# Substitutions at a nanobody interface with a DUF3617 protein

The target was a DUF3617 family protein from Sedimenticola.

Target sequence: MSVRYAMLASVLLFTMTPAAAEDMQISPGLWEVQITSKMPMLPQPTVKSMQHCFTTGQLSPDKIMENSSNCEFSDVQSSGSELNWKMSCTGHGGSMSGTGHFESAGTSMNGTLLMTMQMQGQQITMEHQWSGKRIGDCP

Starting nanobody, numbered sequentially along the chain: QVQLAESGGGLVQPGGSLRLSCSASGGNYIINEVGWYRQAPGKQRELVASILLLPIPLTNYADSVKGRFTISRDNVEKRVYLEMNNLKPEDTAVYYCNAEVMTGEYWGQGTQVTVSS

Predicted complex (target, then binder):
Amino acid sequence: MSVRYAMLASVLLFTMTPAAAEDMQISPGLWEVQITSKMPMLPQPTVKSMQHCFTTGQLSPDKIMENSSNCEFSDVQSSGSELNWKMSCTGHGGSMSGTGHFESAGTSMNGTLLMTMQMQGQQITMEHQWSGKRIGDCP
Amino acid sequence: QVQLAESGGGLVQPGGSLRLSCSASGGNYIINEVGWYRQAPGKQRELVASILLLPIPLTNYADSVKGRFTISRDNVEKRVYLEMNNLKPEDTAVYYCNAEVMTGEYWGQGTQVTVSS
Repeated sequence: MSVRYAMLASVLLFTMTPAAAEDMQISPGLWEVQITSKMPMLPQPTVKSMQHCFTTGQLSPDKIMENSSNCEFSDVQSSGSELNWKMSCTGHGGSMSGTGHFESAGTSMNGTLLMTMQMQGQQITMEHQWSGKRIGDCP
Repeated sequence: QVQLAESGGGLVQPGGSLRLSCSASGGNYIINEVGWYRQAPGKQRELVASILLLPIPLTNYADSVKGRFTISRDNVEKRVYLEMNNLKPEDTAVYYCNAEVMTGEYWGQGTQVTVSS
């Protein structure tokens, strides 16, 4: 009786293997992306609109930030519709840490990147907000 | 403060190619976005190409240069390049590097590109 319960508990521990993370999915094509950035020392946010051709629908943190500056990624969690990560970056002026969150509904996406650094004992925060929508086929 | 240096400008015949380079020195190296702008005599400065490095790498091009110019980054040497192919006389201008970093926005002094036979 107790051996059977112990064996069933072992089976439950075996099922604790995490499912493989899947990349966040978007519809390939021509996208219009708007980025709103709040920067330290600037009185107004900057808003930029860009058009970009995504030839694949898979977005991963590895591909997004591959070899970007001196940044390392951690705590990456992704599904077909959601992507979360932490990052740590270093440079001459010090270190910067951040978190990212993206969501996709296939033909639309939005997200936020929050970056924080310490400068002279003061915490300084930068925020990027993203919104995007598929507008057609790539040219 | 961050200082930007452009290089690679010069005189080239129509149909020729040049590669511009932008590097940063001084202060903070964490660069969010790099852009190439140009200004021809008597005209306003205009965006040519940009590469957003954070949070997601995206590129953008002016319509007049699509298919001929390519912006790229070398993470090992920490440089941003503008590869200019099939150059035309109307591409003649001073080309400027612009970098958006955490502490603000910085401009280089410019490099002359002249396309002439």

No binder described here was made or assayed; all structures and binding effects are predictions.

## CDR1 and the neighbouring loops

The first mutant, Y29S/I30R, replaced two CDR1 residues whose partners were unknown, since the starting nanobody had no reliable placement on the target. In this binder, the pair reduced predicted binding. The mutant could not be placed either, so no contacts explained the loss.

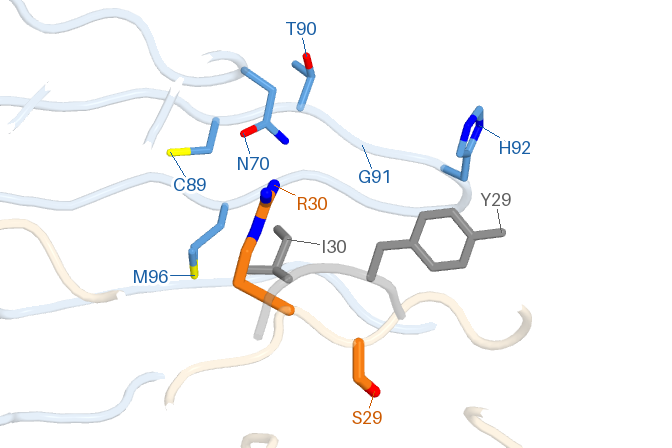
Y29S/I30R is shown with target N70, C89, H92 and M96, with old side chains gray, new ones orange and target residues blue. Throughout, dashed lines are the polar contacts of just the one model drawn; the discussion ignores those that don't recur across predictions.

I30L/S50G/M102Q changed one residue in each CDR of the starting design, again with no known partners. The model expected binding to fall. The binding mode remained unresolved, as did the cause.

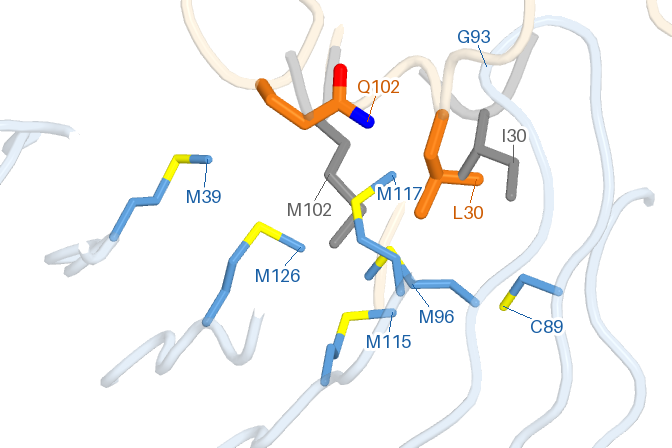
M102Q and I30L are shown with target C89, M96, M117 and M126.

N32Q/S50T/L58Y enlarged one CDR1 and two CDR2 side chains, none with assigned contacts. By the model's reckoning, this mutant was a weaker binder than the start. It gave no dependable geometry to interpret.

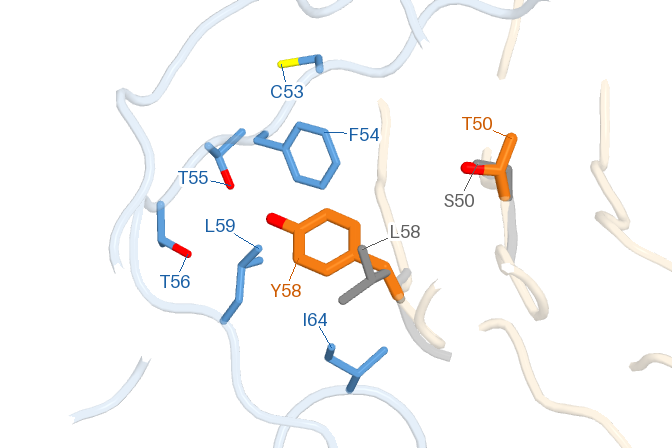
L58Y and S50T are shown with target F54, L59 and I64, the old binder overlaid on the new pose.

Y29F/N32F/M102L put two phenylalanines in CDR1 and a leucine in CDR3 of the still unplaced starting design. It appeared to improve predicted binding greatly and became the best design so far. A defined pose emerged: binder F29 lay against target H92 and hydrogen-bonded through its backbone to target N70, F32 met target M96 and H128, and L102 sat among target M96, M117 and M126. Flexible, nonpolar methionines probably suited the aromatic ring and the leucine, although no substitution could be credited alone.

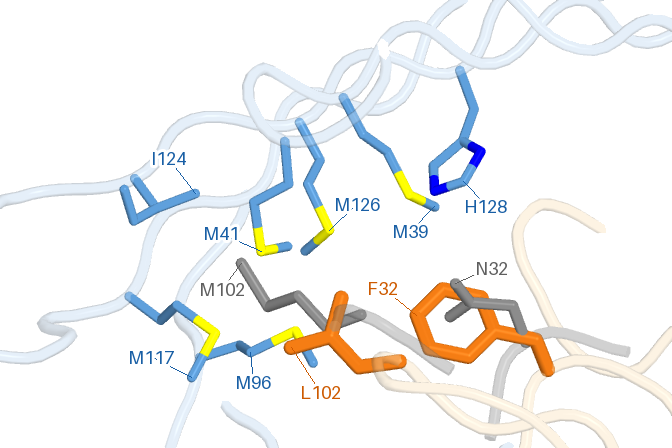
M102L and N32F are shown with target M96, M117, M126 and H128.

## CDR2, the target strands and the methionine patch

On this new background, I30L/L52F altered I30, which touched target C89, T90 and M96, and L52, which touched target I35 and M50. The modelled interface was plausibly far less stable. L30 kept only target M96, while F52 added target W130. Binder N28 and F29 lost their hydrogen bonds to target H92 and N70, respectively, suggesting that extra CDR2 packing did not offset a loosened CDR1.

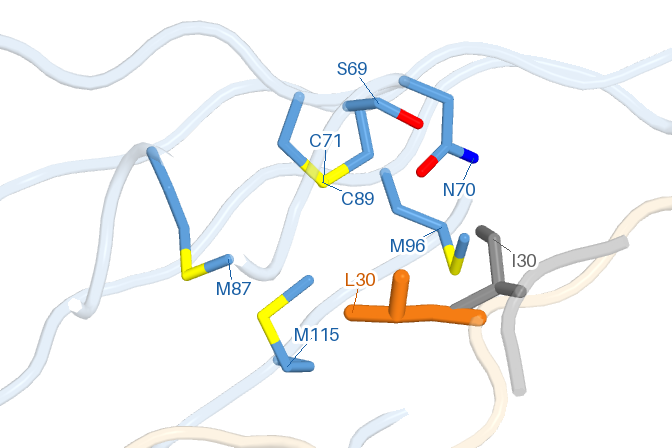
I30L is shown with target N70, C89 and M96.

E33D/L53K/L102D changed E33, salt-bridged to target K48; L53, resting on target N67; and L102, among the three target methionines. In this binder, the substitutions sharply reduced predicted binding, and no reliable pose remained. Aspartate at 102 would be costly to bury among methionines, and the shorter acid at 33 may have fallen short of the lysine.

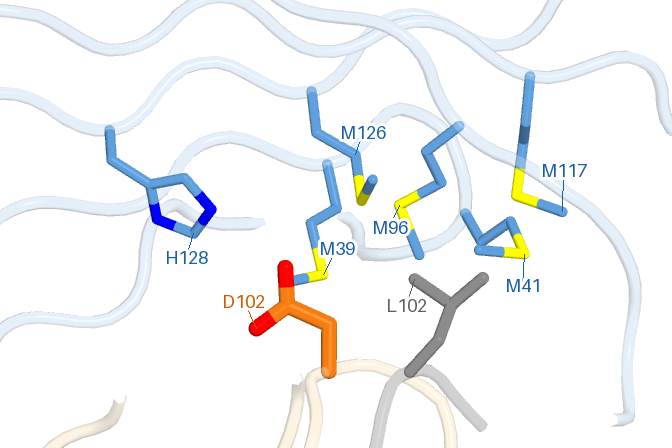
L102D is overlaid on the earlier design's pose, with target M96, M117 and M126.

L52I/T59Y/L102S replaced the same CDR3 leucine, along with L52 on target I35 and M50, and T59, which packed against and hydrogen-bonded to target H52. The model expected binding to fall steeply. The mutant could not be placed with confidence. Serine probably offered the methionines too little nonpolar surface, and tyrosine may not have reproduced threonine's close hydrogen bond.

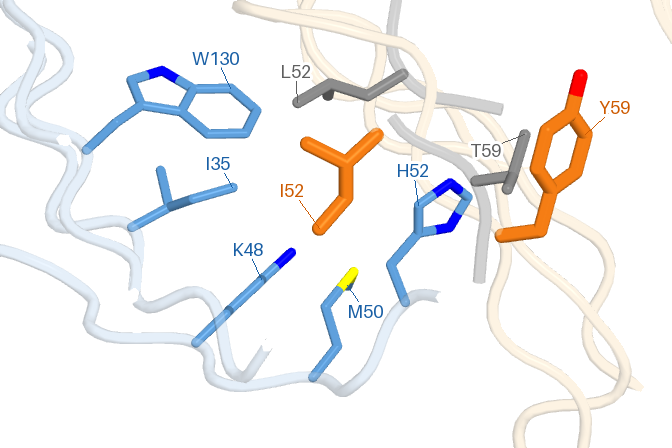
L52I and T59Y are shown with target I35, M50 and H52.

I30V/L52Y shortened the side chain on target C89, T90 and M96 and enlarged the one on target I35 and M50. By the model's reckoning, the mutant bound more weakly than the best design so far. Y52 kept both partners, but V30 lost target T90. Binder P55 traded target I35 and H128 for W85 and F102, and binder T59 stopped packing against target H52. Thinner CDR1 packing or the CDR2 rearrangement may have been responsible.

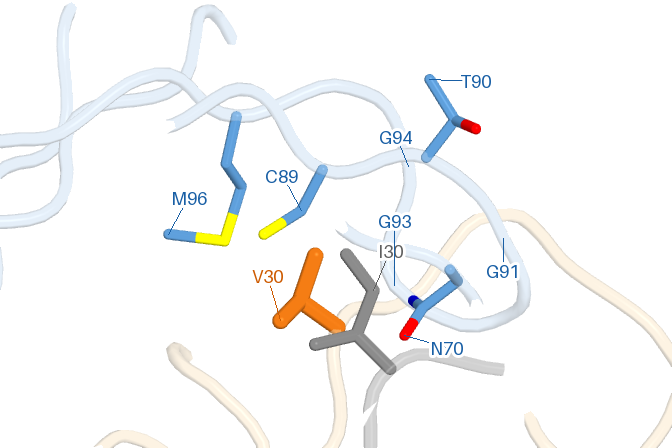
I30V is shown with target C89, T90 and M96.

L53M/I56L/L102Q changed L53 on target N67, I56 on target F102 and W130, and L102 in the methionine patch. It appeared to impair predicted binding severely. The pose shifted: M53 had no steady partner, L56 met target F54, I64 and W130, and Q102 retained only target M117. Binder T59 and N60 each lost a hydrogen bond, to target H52 and Q51 respectively. A polar amide among methionines was one likely contributor.

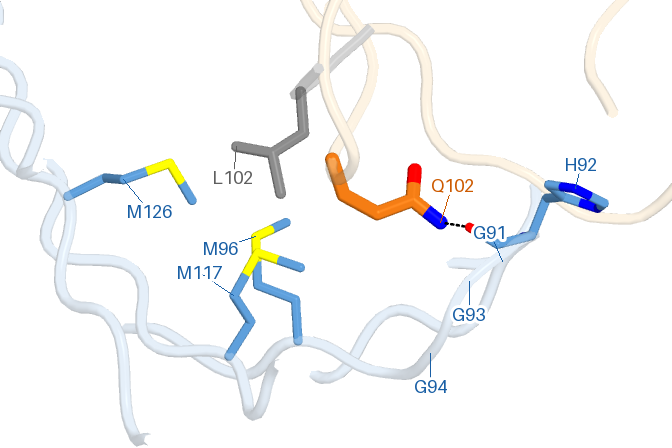
L102Q is shown with target M96, M117 and M126.

## CDR2 and the flanking target loops

L53Y/T103V replaced L53, beside target N67, and T103, which had no steady partner. The modelled interface was plausibly more stable, and the mutant became the best design so far. Y53 only grazed target S68 and S69, while binder V103 and L102 gained target G93 and G94, respectively. Binder N75 met target S68, although hydrogen bonds to the backbone of target E66 and N67 disappeared. Closer nonpolar packing by CDR3 may have outweighed those losses.

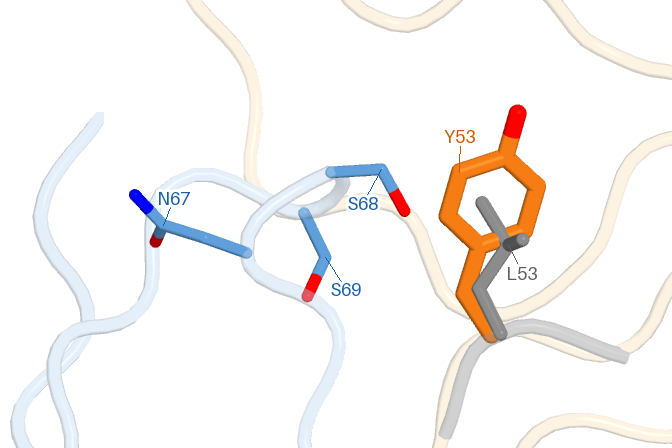
L53Y is shown with target N67, S68 and S69.

Y53G/L54I/G104T then altered three lightly engaged residues: Y53 brushed target S68 and S69, L54 brushed target M87 and L113, and G104 made no steady contact. In this binder, the combination greatly reduced predicted binding and left no reliable pose. The sparse earlier contacts did not explain this, though glycine may have made CDR2 too flexible.

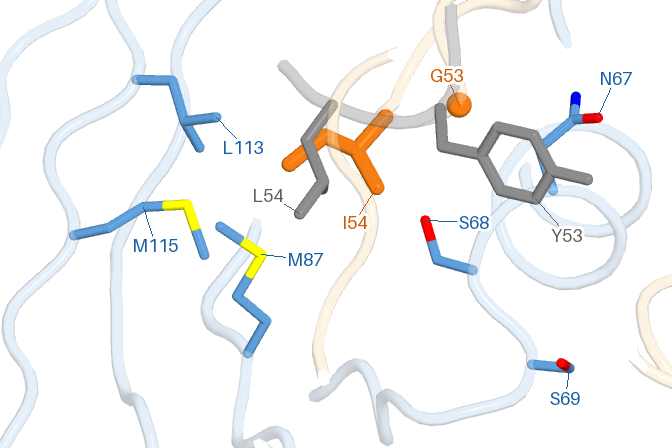
L54I and Y53G are shown with target S68, S69, M87 and L113.

F32L/L54F/L58P changed F32 on target M96, L54 near target M87 and L113, and L58 on target V33, M50 and H52. The model expected a large fall in binding. The placement became uncertain, perhaps because proline constrained the backbone beside binder T59 or because position 32 lost its ring.

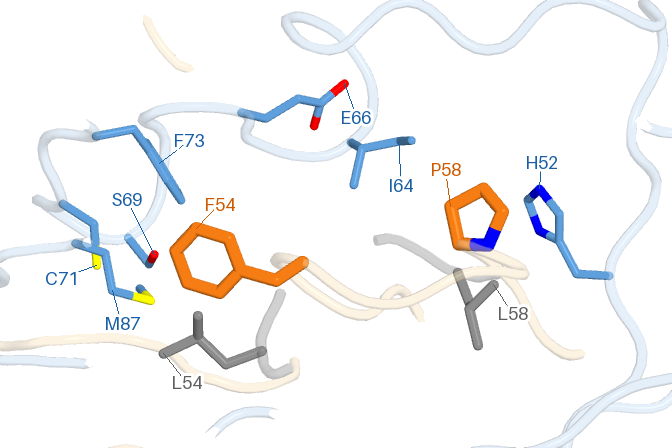
L58P and L54F are overlaid on the earlier design's pose, with target H52, I64 and M87.

F32R/P57V/L102N replaced F32 on target M96, P57 on target I64, and L102 on target G94 and M117. By the model's reckoning, it was a weaker binder than the best design so far. V57 formed a backbone hydrogen bond with target I64 and packed against target M65 and E66. However, R32 and N102 only skimmed the target's methionines, suggesting that polar groups fitted this surface poorly.

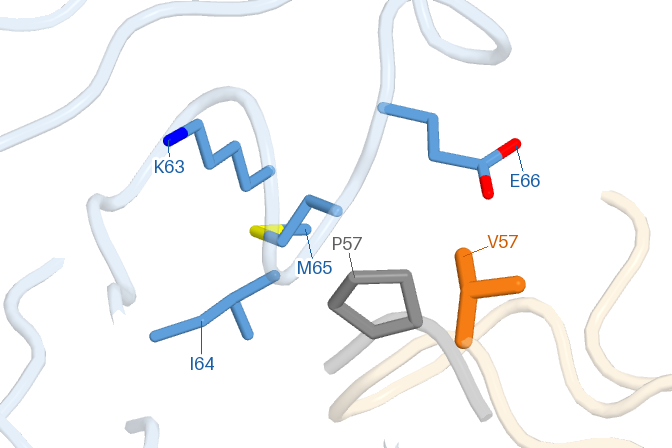
P57V is shown with target K63, I64, M65 and E66.

F29P/L54I/G104F changed F29, which contacted target N70 and H92; L54, which brushed target M87 and L113; and the unengaged G104. It appeared to improve predicted binding and was carried forward. I54 packed against target M115 and H128, P29 only grazed target N70, and F104 found no steady partner. Binder N28 gained hydrogen bonds to target N70, and binder N75 gained one to the backbone of target N67, while CDR3 left target G93 and G94. Better packing at 54 and a stiffer CDR1 were possible causes, but L54I had also been present in a much weaker predicted binder and did not guarantee a gain.

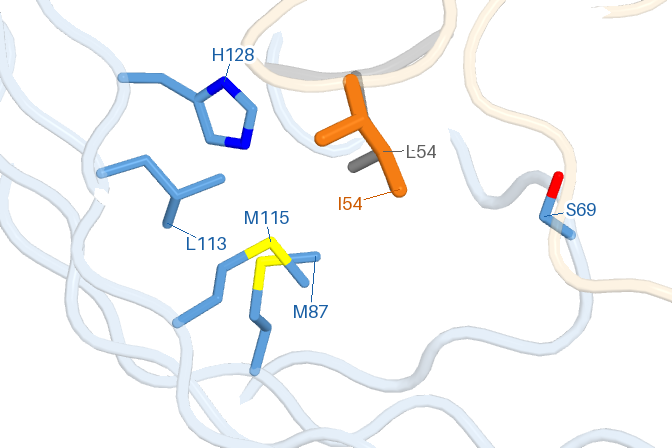
L54I is shown with target M87, L113, M115 and H128.

## The rim and the nonpolar centre

G27L/Y53E/V103W altered G27, paired backbone to backbone with target H92; Y53, now against target S68; and V103, now on target M39, M41 and L42. The modelled interface was plausibly much less stable, with no dependable pose. Tryptophan may have crowded the target loop, or the new charge may have been unwelcome.

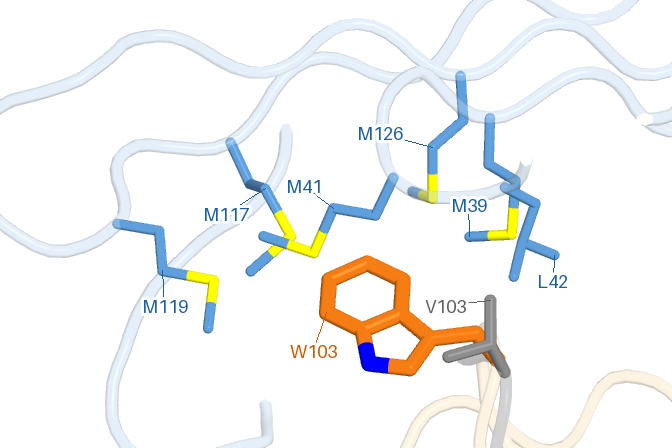
V103W is shown with target M39, M41 and L42.

G27I/Y53V/T59N revisited the residues on target H92 and S68 and changed T59, hydrogen-bonded to target H52. In this binder, the set left predicted binding about the same and was not adopted. I27 exchanged the backbone bond for packing on target H92, and V53 touched target N67 and S68. N59 kept the backbone bond and packing with target H52 but lacked the side-chain bond. New contacts, including binder R73 with the backbone of target N67, probably balanced the losses.

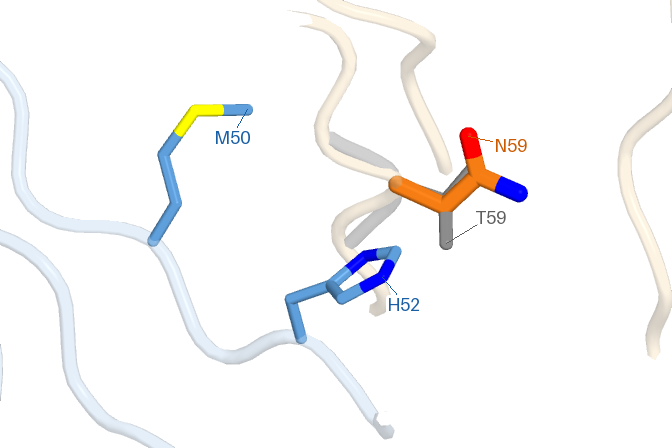
T59N is shown with target M50 and H52.

F32W/I54L enlarged the ring on target M96 and H128 and restored leucine where I54 touched target M115 and H128. The model expected binding to fall sharply. W32 additionally reached target L113 and M115, but L54 merely brushed target W130. Binder I30, Y53 and P55 lost target G91, S68 and I35, respectively. The indole may have taken space that CDR2 had used.

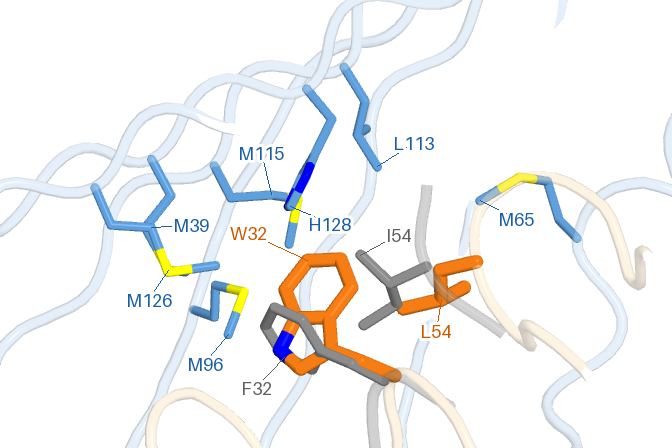
F32W/I54L is shown with target M96, L113, M115 and H128.

S50A/L58F/L102N changed binder S50, which grazed target M50; L58, on target V33, M50 and H52; and L102, on target M117 and M126. By the model's reckoning, it bound far more weakly than the best design so far. A50 stayed marginal, F58 added target Q51, and N102 touched target M96 and M117 while hydrogen-bonding to the backbone of target H92. Binder F32 lost target H128, and binder I54 lost target M115. The new hydrogen bond probably could not repay the loss of leucine and the altered packing nearby.

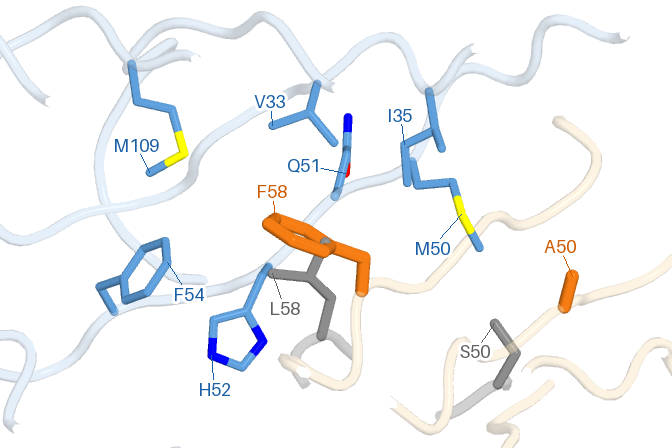
L58F and S50A are shown with target V33, M50, Q51 and H52.

## The whole interface

The best design overall was the F29P/L54I/G104F mutant, which differed from the start by Y29P/N32F/L53Y/L54I/M102L/T103V/G104F. Its interface was confidently modelled, and its predicted binding was far better than the start's.

Final sequence: QVQLAESGGGLVQPGGSLRLSCSASGGNPIIFEVGWYRQAPGKQRELVASILYIPIPLTNYADSVKGRFTISRDNVEKRVYLEMNNLKPEDTAVYYCNAEVLVFEYWGQGTQVTVSS

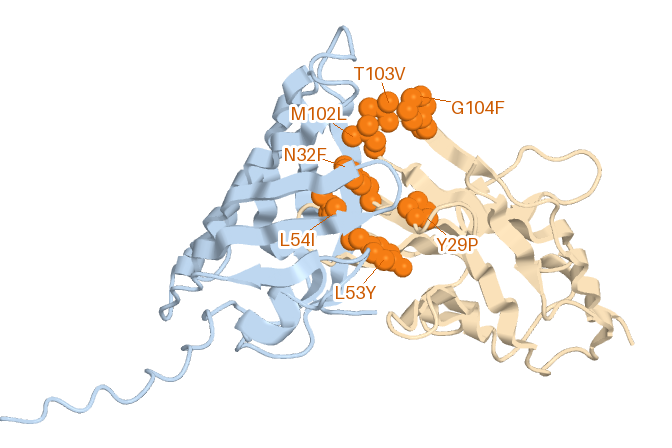
The final complex is shown with the target pale blue, the binder pale orange and side chains that differ from the start as orange spheres.

The predictions favored a closely fitted nonpolar surface against this methionine-rich target. Phenylalanine at binder position 32 covered target M96 and H128, isoleucine at 54 met M115 and H128, leucine at 102 met M117 and M126, and valine at 103 met M39, M41 and L42. Binder I30 packed around target C89 and M96, while binder L52, P55, I56 and L58 covered the target strands bearing V33, I35, M50 and W130.

The favored design also kept polar anchors. Binder E33 and E100 formed salt bridges with target K48, and binder G27, N28 and T59 hydrogen-bonded to target H92, N70 and H52, respectively. Framework residues added bonds to target Q51, N67 and N70. Positions 27, 53 and 59 tolerated one joint change to other uncharged residues.

The predictions disfavored mutants with a polar or charged residue at 102, any tested replacement of I30, L52 or L58, or leucine, arginine or tryptophan in place of F32. Larger aromatics at 32, 52 and 58 could add contacts while neighbouring residues lost theirs. Because every mutant combined substitutions, these preferences were inferred from recurring patterns rather than isolated effects.